# Mutating a minibinder against a Clostridium flavodoxin family protein

The binder covered a surface made of one helix, a neighbouring strand and the loop between them, on a flavodoxin family protein from Clostridium. All structures and binding effects described here were inferred by computation, not observed.

Target sequence: MYKIFAYVGSYRGNNSYSIQLTKELVKNLNDLLNLDIEFKLYTPDNLKINDCVGCASCFLSGKCSRNDEFEEVKNEILESDIIIFSSPVYFHQVSGAMKTFIDRISYWAHTLELRGKIGVSINVSDTNGNKFVEEYLDKVMSTLGMVVLKNISIQTSNIGNKVAFSSIIRVLSNQIVNSINNKDFHISSIQEIYFQNMKVSINNKSNDEYEKIYWKKNKLFEYDTFSDLFNDSCKINSNEVLCRLNN

Starting binder: QGFSEEQIEAYARYVLALVREIDGTEDEEPTEEDWQLVYNAVREDAAAVAAGEGDDDDAEALRWPPQ

Residues numbered above 67 are the target's; the rest are the binder's unless labelled otherwise. The binder's first helix laid Val15, Leu18, Val19 and Ile22 against a nonpolar strip comprising Ala164, Ile168, Val171 and Leu172. Its second helix offered two acidic side chains to Arg170, and its third reached Lys162. Each trial mutated the best design so far, called the parent, and was compared with it.

## Trial 1: p.Val15His/p.Glu44Asp

With p.Val15His/p.Glu44Asp adopted, the binder was predicted to bind far more loosely. Val15 in helix 1 had nestled against Ala164, Ser167 and Ile168, while Glu44 in helix 2 had formed a salt bridge with Arg170. The variant could not be placed reliably. Histidine may have crowded the strip, or the shorter aspartate may have fallen short of Arg170.

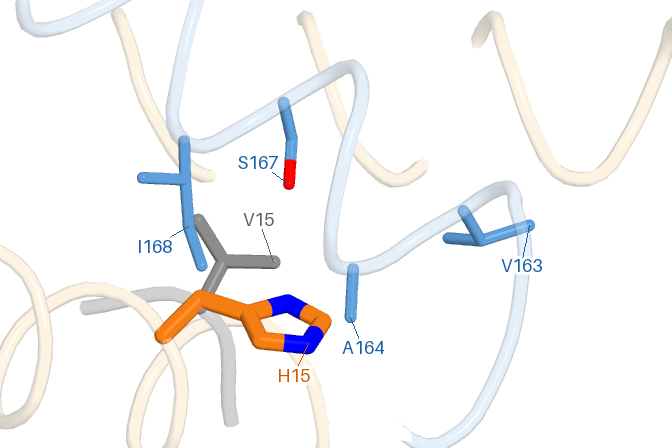
Position 15 in p.Val15His, with the old side chain gray, the new one orange, and target Val163, Ala164, Ser167 and Ile168 blue. Dashes in these pictures mark polar contacts in a single prediction; some don't hold up in repeat predictions, and the text doesn't count them.

## Trial 2: p.Leu37Trp

The p.Leu37Trp variant performed much worse than the parent in the prediction. Leu37 in helix 2 had rested against Val171 and Asn174. No dependable binding arrangement emerged with tryptophan, whose rigid double ring probably did not fit there.

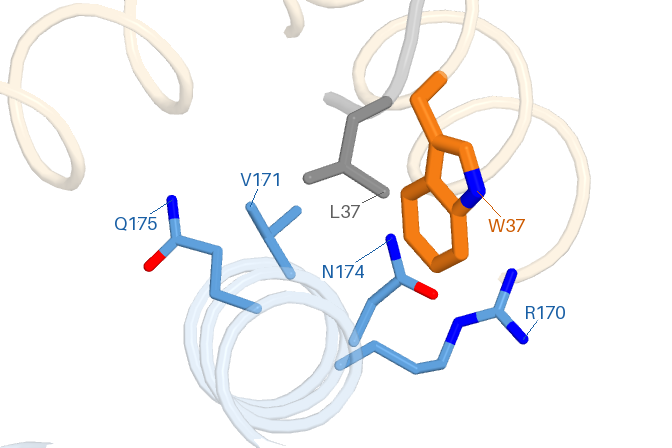
The p.Leu37Trp mutation beside target Arg170, Val171, Asn174 and Gln175.

## Trial 3: p.Asp23Asn

Once p.Asp23Asn was in the sequence, expected affinity was essentially unchanged, and the parent stayed. In helix 1, Asp23 had formed a salt bridge with Lys150 and a hydrogen bond with Gln175. Asparagine hydrogen-bonded to both, suggesting that the charge was dispensable.

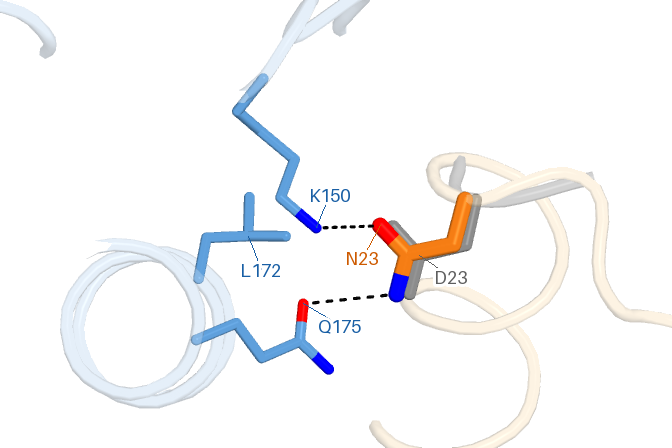
The p.Asp23Asn mutation with target Lys150, Leu172 and Gln175.

## Trial 4: p.Val42Asn/p.Leu62Tyr

The computed verdict on p.Val42Asn/p.Leu62Tyr was strongly detrimental. Val42 in helix 2 had only grazed Val163 and Ser167, and Leu62 in helix 3 had brushed Lys162. The variant's position on the target was uncertain. Such slight contacts explain little, though the polar replacements may have disturbed the binder's own packing.

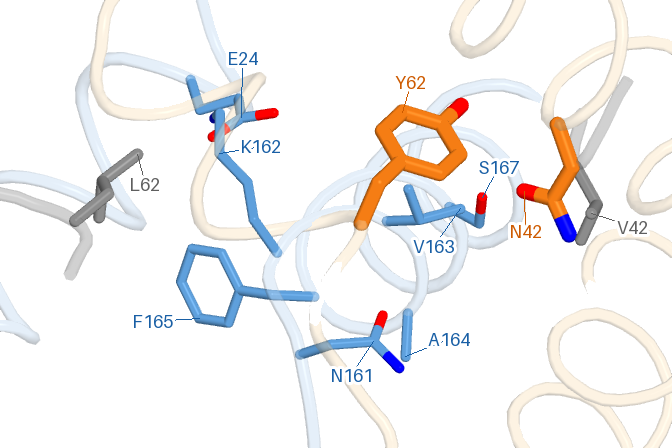
The p.Val42Asn/p.Leu62Tyr variant overlaid on the parent's pose, near target Lys162, Val163 and Ser167.

## Trial 5: p.Asp45Glu

The predicted outcome for p.Asp45Glu was a gain, making it the new parent. Asp45 in helix 2 had touched Ser166, hydrogen-bonded to Ser167 and paired with Arg170. Glutamate kept the salt bridge and lay against both serines without those hydrogen bonds. Its extra reach may have allowed a better seating, although the shifted binder lost Val15's contact with Ile168 and Glu45 neared the like-charged target Glu24.

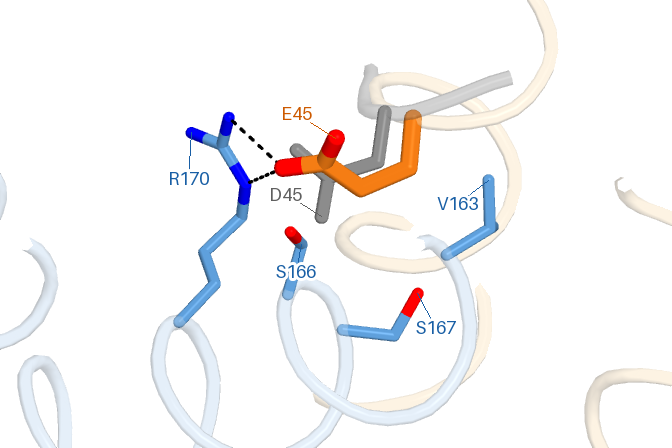
The p.Asp45Glu mutation with target Val163, Ser166, Ser167 and Arg170.

## Trial 6: p.Ala48Arg/p.Gln67Arg

When p.Ala48Arg/p.Gln67Arg was introduced, modelled binding improved, and both mutations were carried forward. Neither Ala48 in helix 2 nor the terminal Gln67 had held a steady contact. Arg67 made none either, and Arg48 approached Lys162, another positive charge. The contacts did not explain the gain.

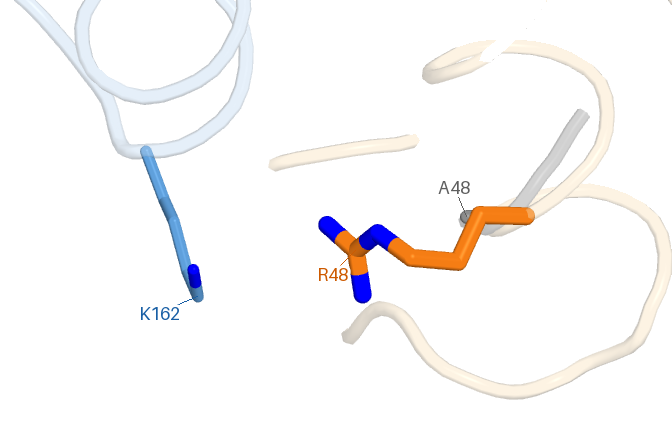
The p.Ala48Arg mutation near target Lys162.

## Trial 7: p.Leu62Phe

With p.Leu62Phe, the binder was expected to hold the target more loosely. Leu62 had by now settled against Val163, but phenylalanine found no lasting partner. The binder moved, and Tyr11 lost its contacts with Val163 and Ala164, while Tyr14 and Val15 gained one each with Ala164. An aromatic ring seemed a poor fit here.

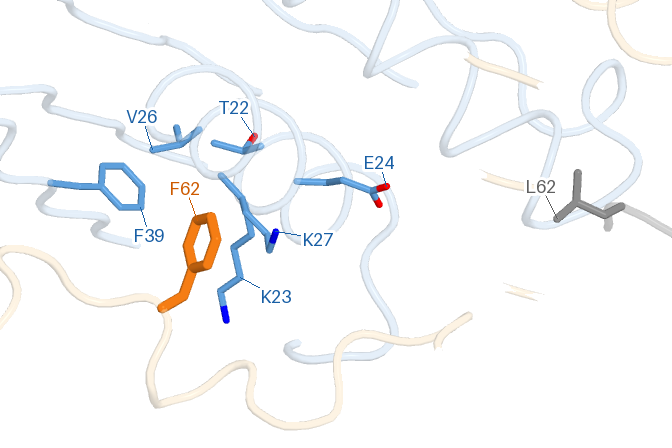
The p.Leu62Phe mutation, with the parent overlaid on the new pose, near target Thr22, Lys23, Glu24 and Lys27.

## Trial 8: p.Glu45Asp

The p.Glu45Asp variant fared worse than the parent in the model. Aspartate recovered the hydrogen bonds to Ser167 and kept the Arg170 salt bridge, but gave up close packing with both serines, and Glu44 fitted less closely against Arg170. This reversal supported the idea that reach mattered more than those hydrogen bonds.

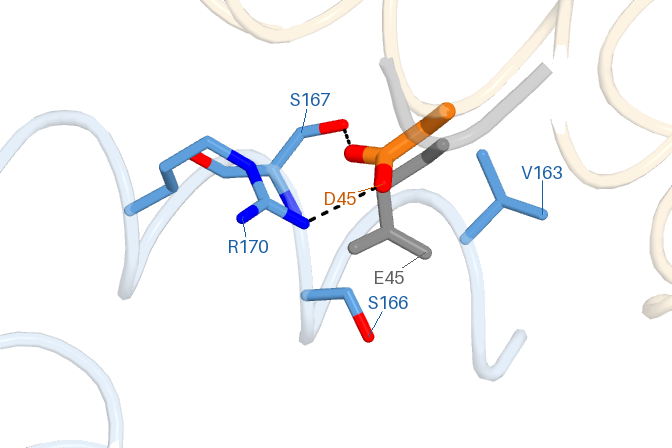
The p.Glu45Asp mutation with target Ser166, Ser167 and Arg170.

## Trial 9: p.Leu37Tyr

With p.Leu37Tyr in place, predicted affinity was far lower. Tyrosine still touched Asn174 and added a hydrogen bond to Asn178, but lost leucine's contact with Val171. As with tryptophan, a large ring apparently did not suit the site.

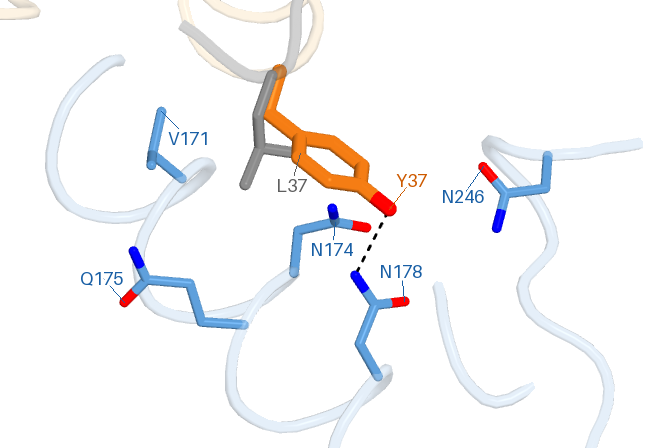
The p.Leu37Tyr mutation with target Val171, Asn174 and Asn178.

## Trial 10: p.Tyr14His/p.Val19Leu

Modelling judged p.Tyr14His/p.Val19Leu detrimental. In helix 1, Tyr14 had hydrogen-bonded to the Asn158 backbone, whereas the shorter histidine made no stable contact. Leu19 kept valine's contacts with Ile168 and Val171 and added Leu172. However, Tyr11 and Asp23 lost hydrogen bonds, and Val38 left Val171. Either mutation could have been responsible.

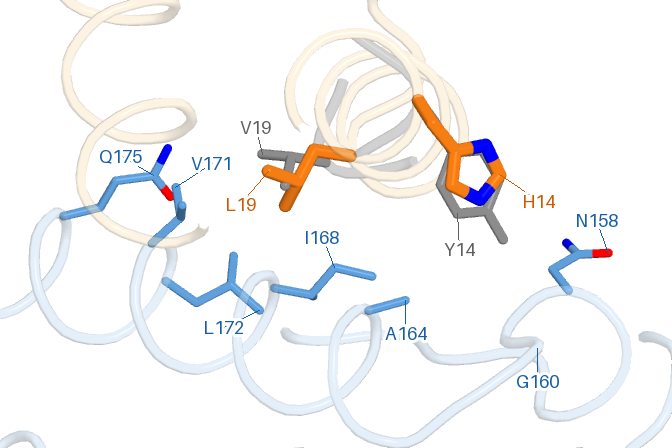
The p.Tyr14His/p.Val19Leu mutations with target Asn158, Ile168, Val171 and Leu172.

## Trial 11: p.Leu37Thr/p.Glu45Met

For p.Leu37Thr/p.Glu45Met, the computed outcome was a large loss. Thr37 kept Val171, added Arg170 and hydrogen-bonded to Asn174. Uncharged Met45 gave up both serines and the Arg170 salt bridge, touching Val163 instead as the binder shifted. Losing that charge pair was a plausible cause, but threonine may have shared the blame.

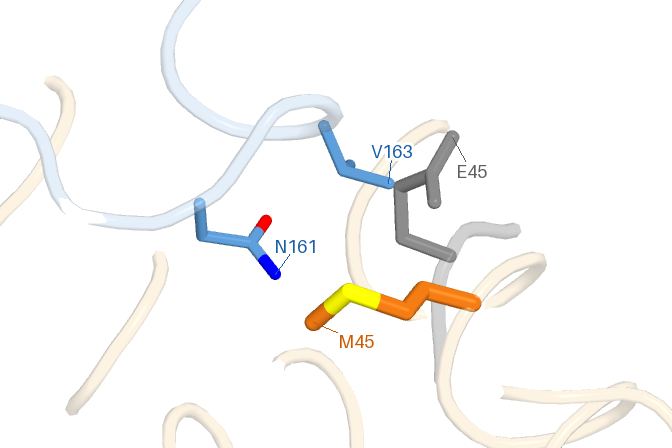
The p.Glu45Met mutation, with the parent overlaid on the new pose, near target Asn161 and Val163.

## Trial 12: p.Val38Thr/p.Asp58Glu

On introducing p.Val38Thr/p.Asp58Glu, predicted binding held steady, so the parent was retained. In helix 2, the more polar Thr38 only skimmed Val171, which valine had met firmly. In helix 3, the longer Glu58 added Lys162 to aspartate's contact with Val163. The effects may have been small or may have cancelled.

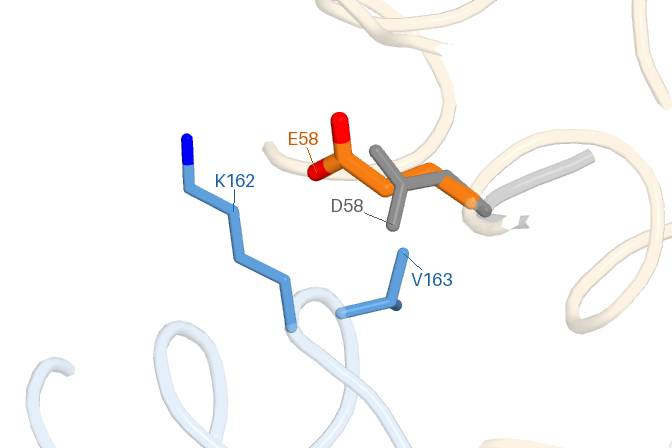
The p.Asp58Glu mutation beside target Lys162 and Val163.

## Trial 13: p.Leu37Phe

The p.Leu37Phe variant was modelled to bind more loosely. Phenylalanine kept Val171 and Asn174 and also reached Arg170 and target Leu32, but Glu44 lost its salt bridge with Arg170. The ring's bulk may have disrupted neighbouring interactions worth more than its additions.

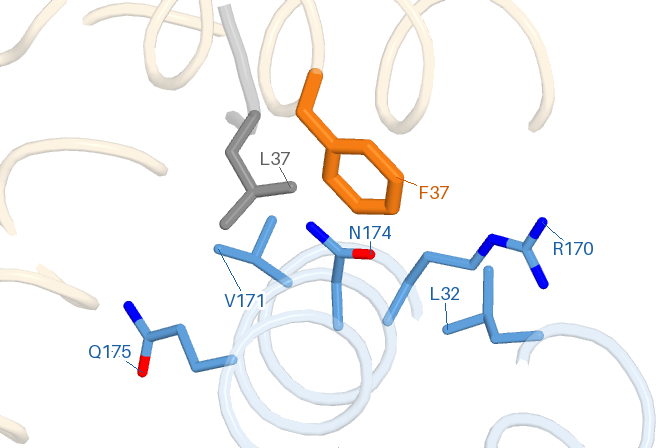
The p.Leu37Phe mutation with target Leu32, Arg170, Val171 and Asn174.

## Trial 14: p.Tyr11Phe/p.Asp34Leu

In the computed comparison, p.Tyr11Phe/p.Asp34Leu performed better and became the parent. In helix 1, Phe11 lacked tyrosine's hydrogen bonds to Asn161 and the Ala164 backbone, yet lay against Asn161, Val163 and Ala164. In helix 2, Leu34 lightly touched Val171 and Gln175, where aspartate had had no regular partner. Val15 also gained contact with Ala164, and Glu45 with Arg170. Greater nonpolar character may have helped, though neither mutation was tested alone.

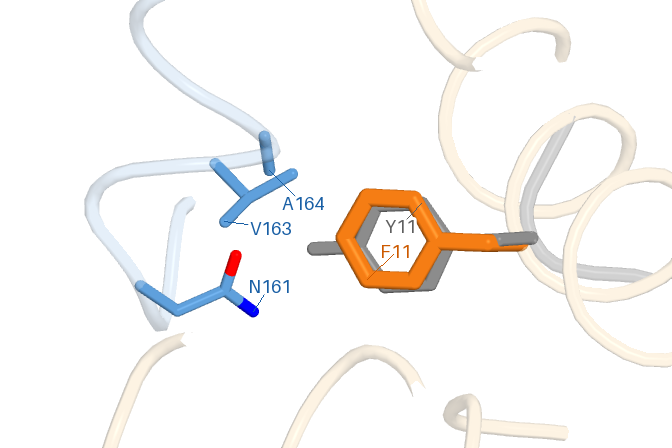
The p.Tyr11Phe mutation with target Asn161, Val163 and Ala164.

## Trial 15: p.Leu37Met/p.Ala61Lys

Once p.Leu37Met/p.Ala61Lys was present, expected affinity was lower. Met37 touched both Val171 and Asn174, whereas this parent's leucine met only Asn174. In helix 3, Lys61 lost alanine's contact with Asn161. The binder shifted, weakening Glu45's fit against Ser167 and Arg170. Methionine's flexibility or lysine's size and charge could have been the cause.

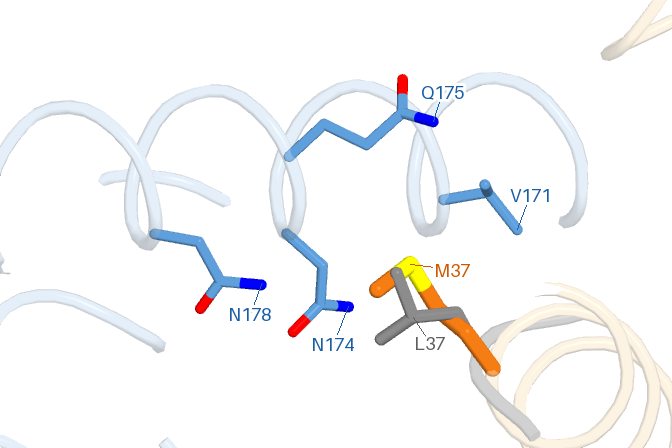
The p.Leu37Met mutation with target Val171, Asn174, Gln175 and Asn178.

## Trial 16: p.Ala59Glu/p.Glu60Arg

The prediction for p.Ala59Glu/p.Glu60Arg was unfavorable. Neither helix 3 position engaged the target consistently, before or after. The binder nevertheless moved: Ile22 traded Ile168 for Leu172, and Glu45 again loosened against Ser167 and Arg170. Any effect was presumably indirect.

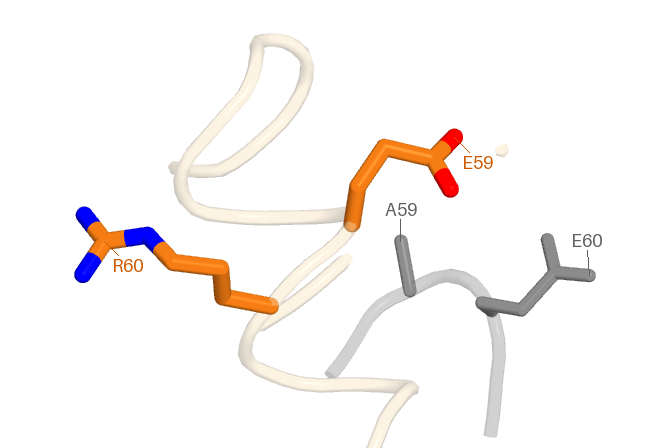
The p.Ala59Glu/p.Glu60Arg mutations, with the parent overlaid on the new pose and no target residue close enough to draw.

## Trial 17: p.Arg43Lys/p.Trp64Glu

The modelled outcome for p.Arg43Lys/p.Trp64Glu was a wash, and the parent stood. Position 43 in helix 2 and position 64 in the tail lacked persistent contacts in both designs. Trp64 had touched the target in the starting binder but no longer did, which may explain why so drastic a swap was tolerated.

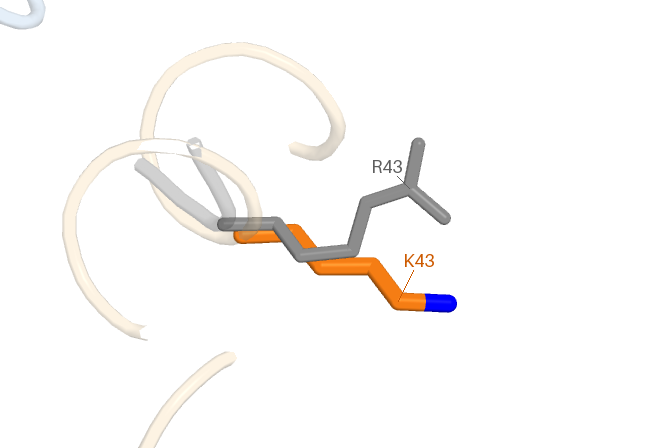
The p.Arg43Lys mutation, with no target residue near enough to show.

## The resulting design

The best design came from trial 14 and carried p.Tyr11Phe/p.Asp34Leu/p.Asp45Glu/p.Ala48Arg/p.Gln67Arg. Its interface was modelled with confidence, and it was predicted to bind far better than the starting binder.

Final binder: QGFSEEQIEAFARYVLALVREIDGTEDEEPTEELWQLVYNAVREEAARVAAGEGDDDDAEALRWPPR

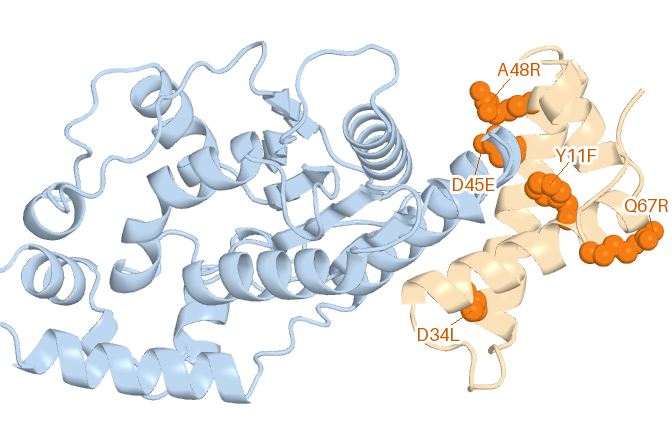
The final complex, with the target pale blue, the binder pale orange and side chains differing from the start as orange spheres.

## What this target wants from a binder

The predictions favored a nonpolar face along the target helix: Phe11 over Val163 and Ala164, and the aliphatic Val15, Leu18, Val19, Ile22 and Val38 along the strip through Ile168 and Val171. Beside it, they favored acidic residues at 44 and 45 facing Arg170, with glutamate preferred to aspartate at 45. Position 23 accepted either aspartate or asparagine as a partner for Lys150 and Gln175.

Leucine remained the preferred residue at 37 and 62, and aromatic rings were best avoided at both. Leu34, Arg48 and Arg67 arrived in favorable pairs, so their individual worth, like that of Phe11, remained unknown. Added contacts or hydrogen bonds did not ensure a predicted gain, particularly when the acidic grip on Arg170 suffered.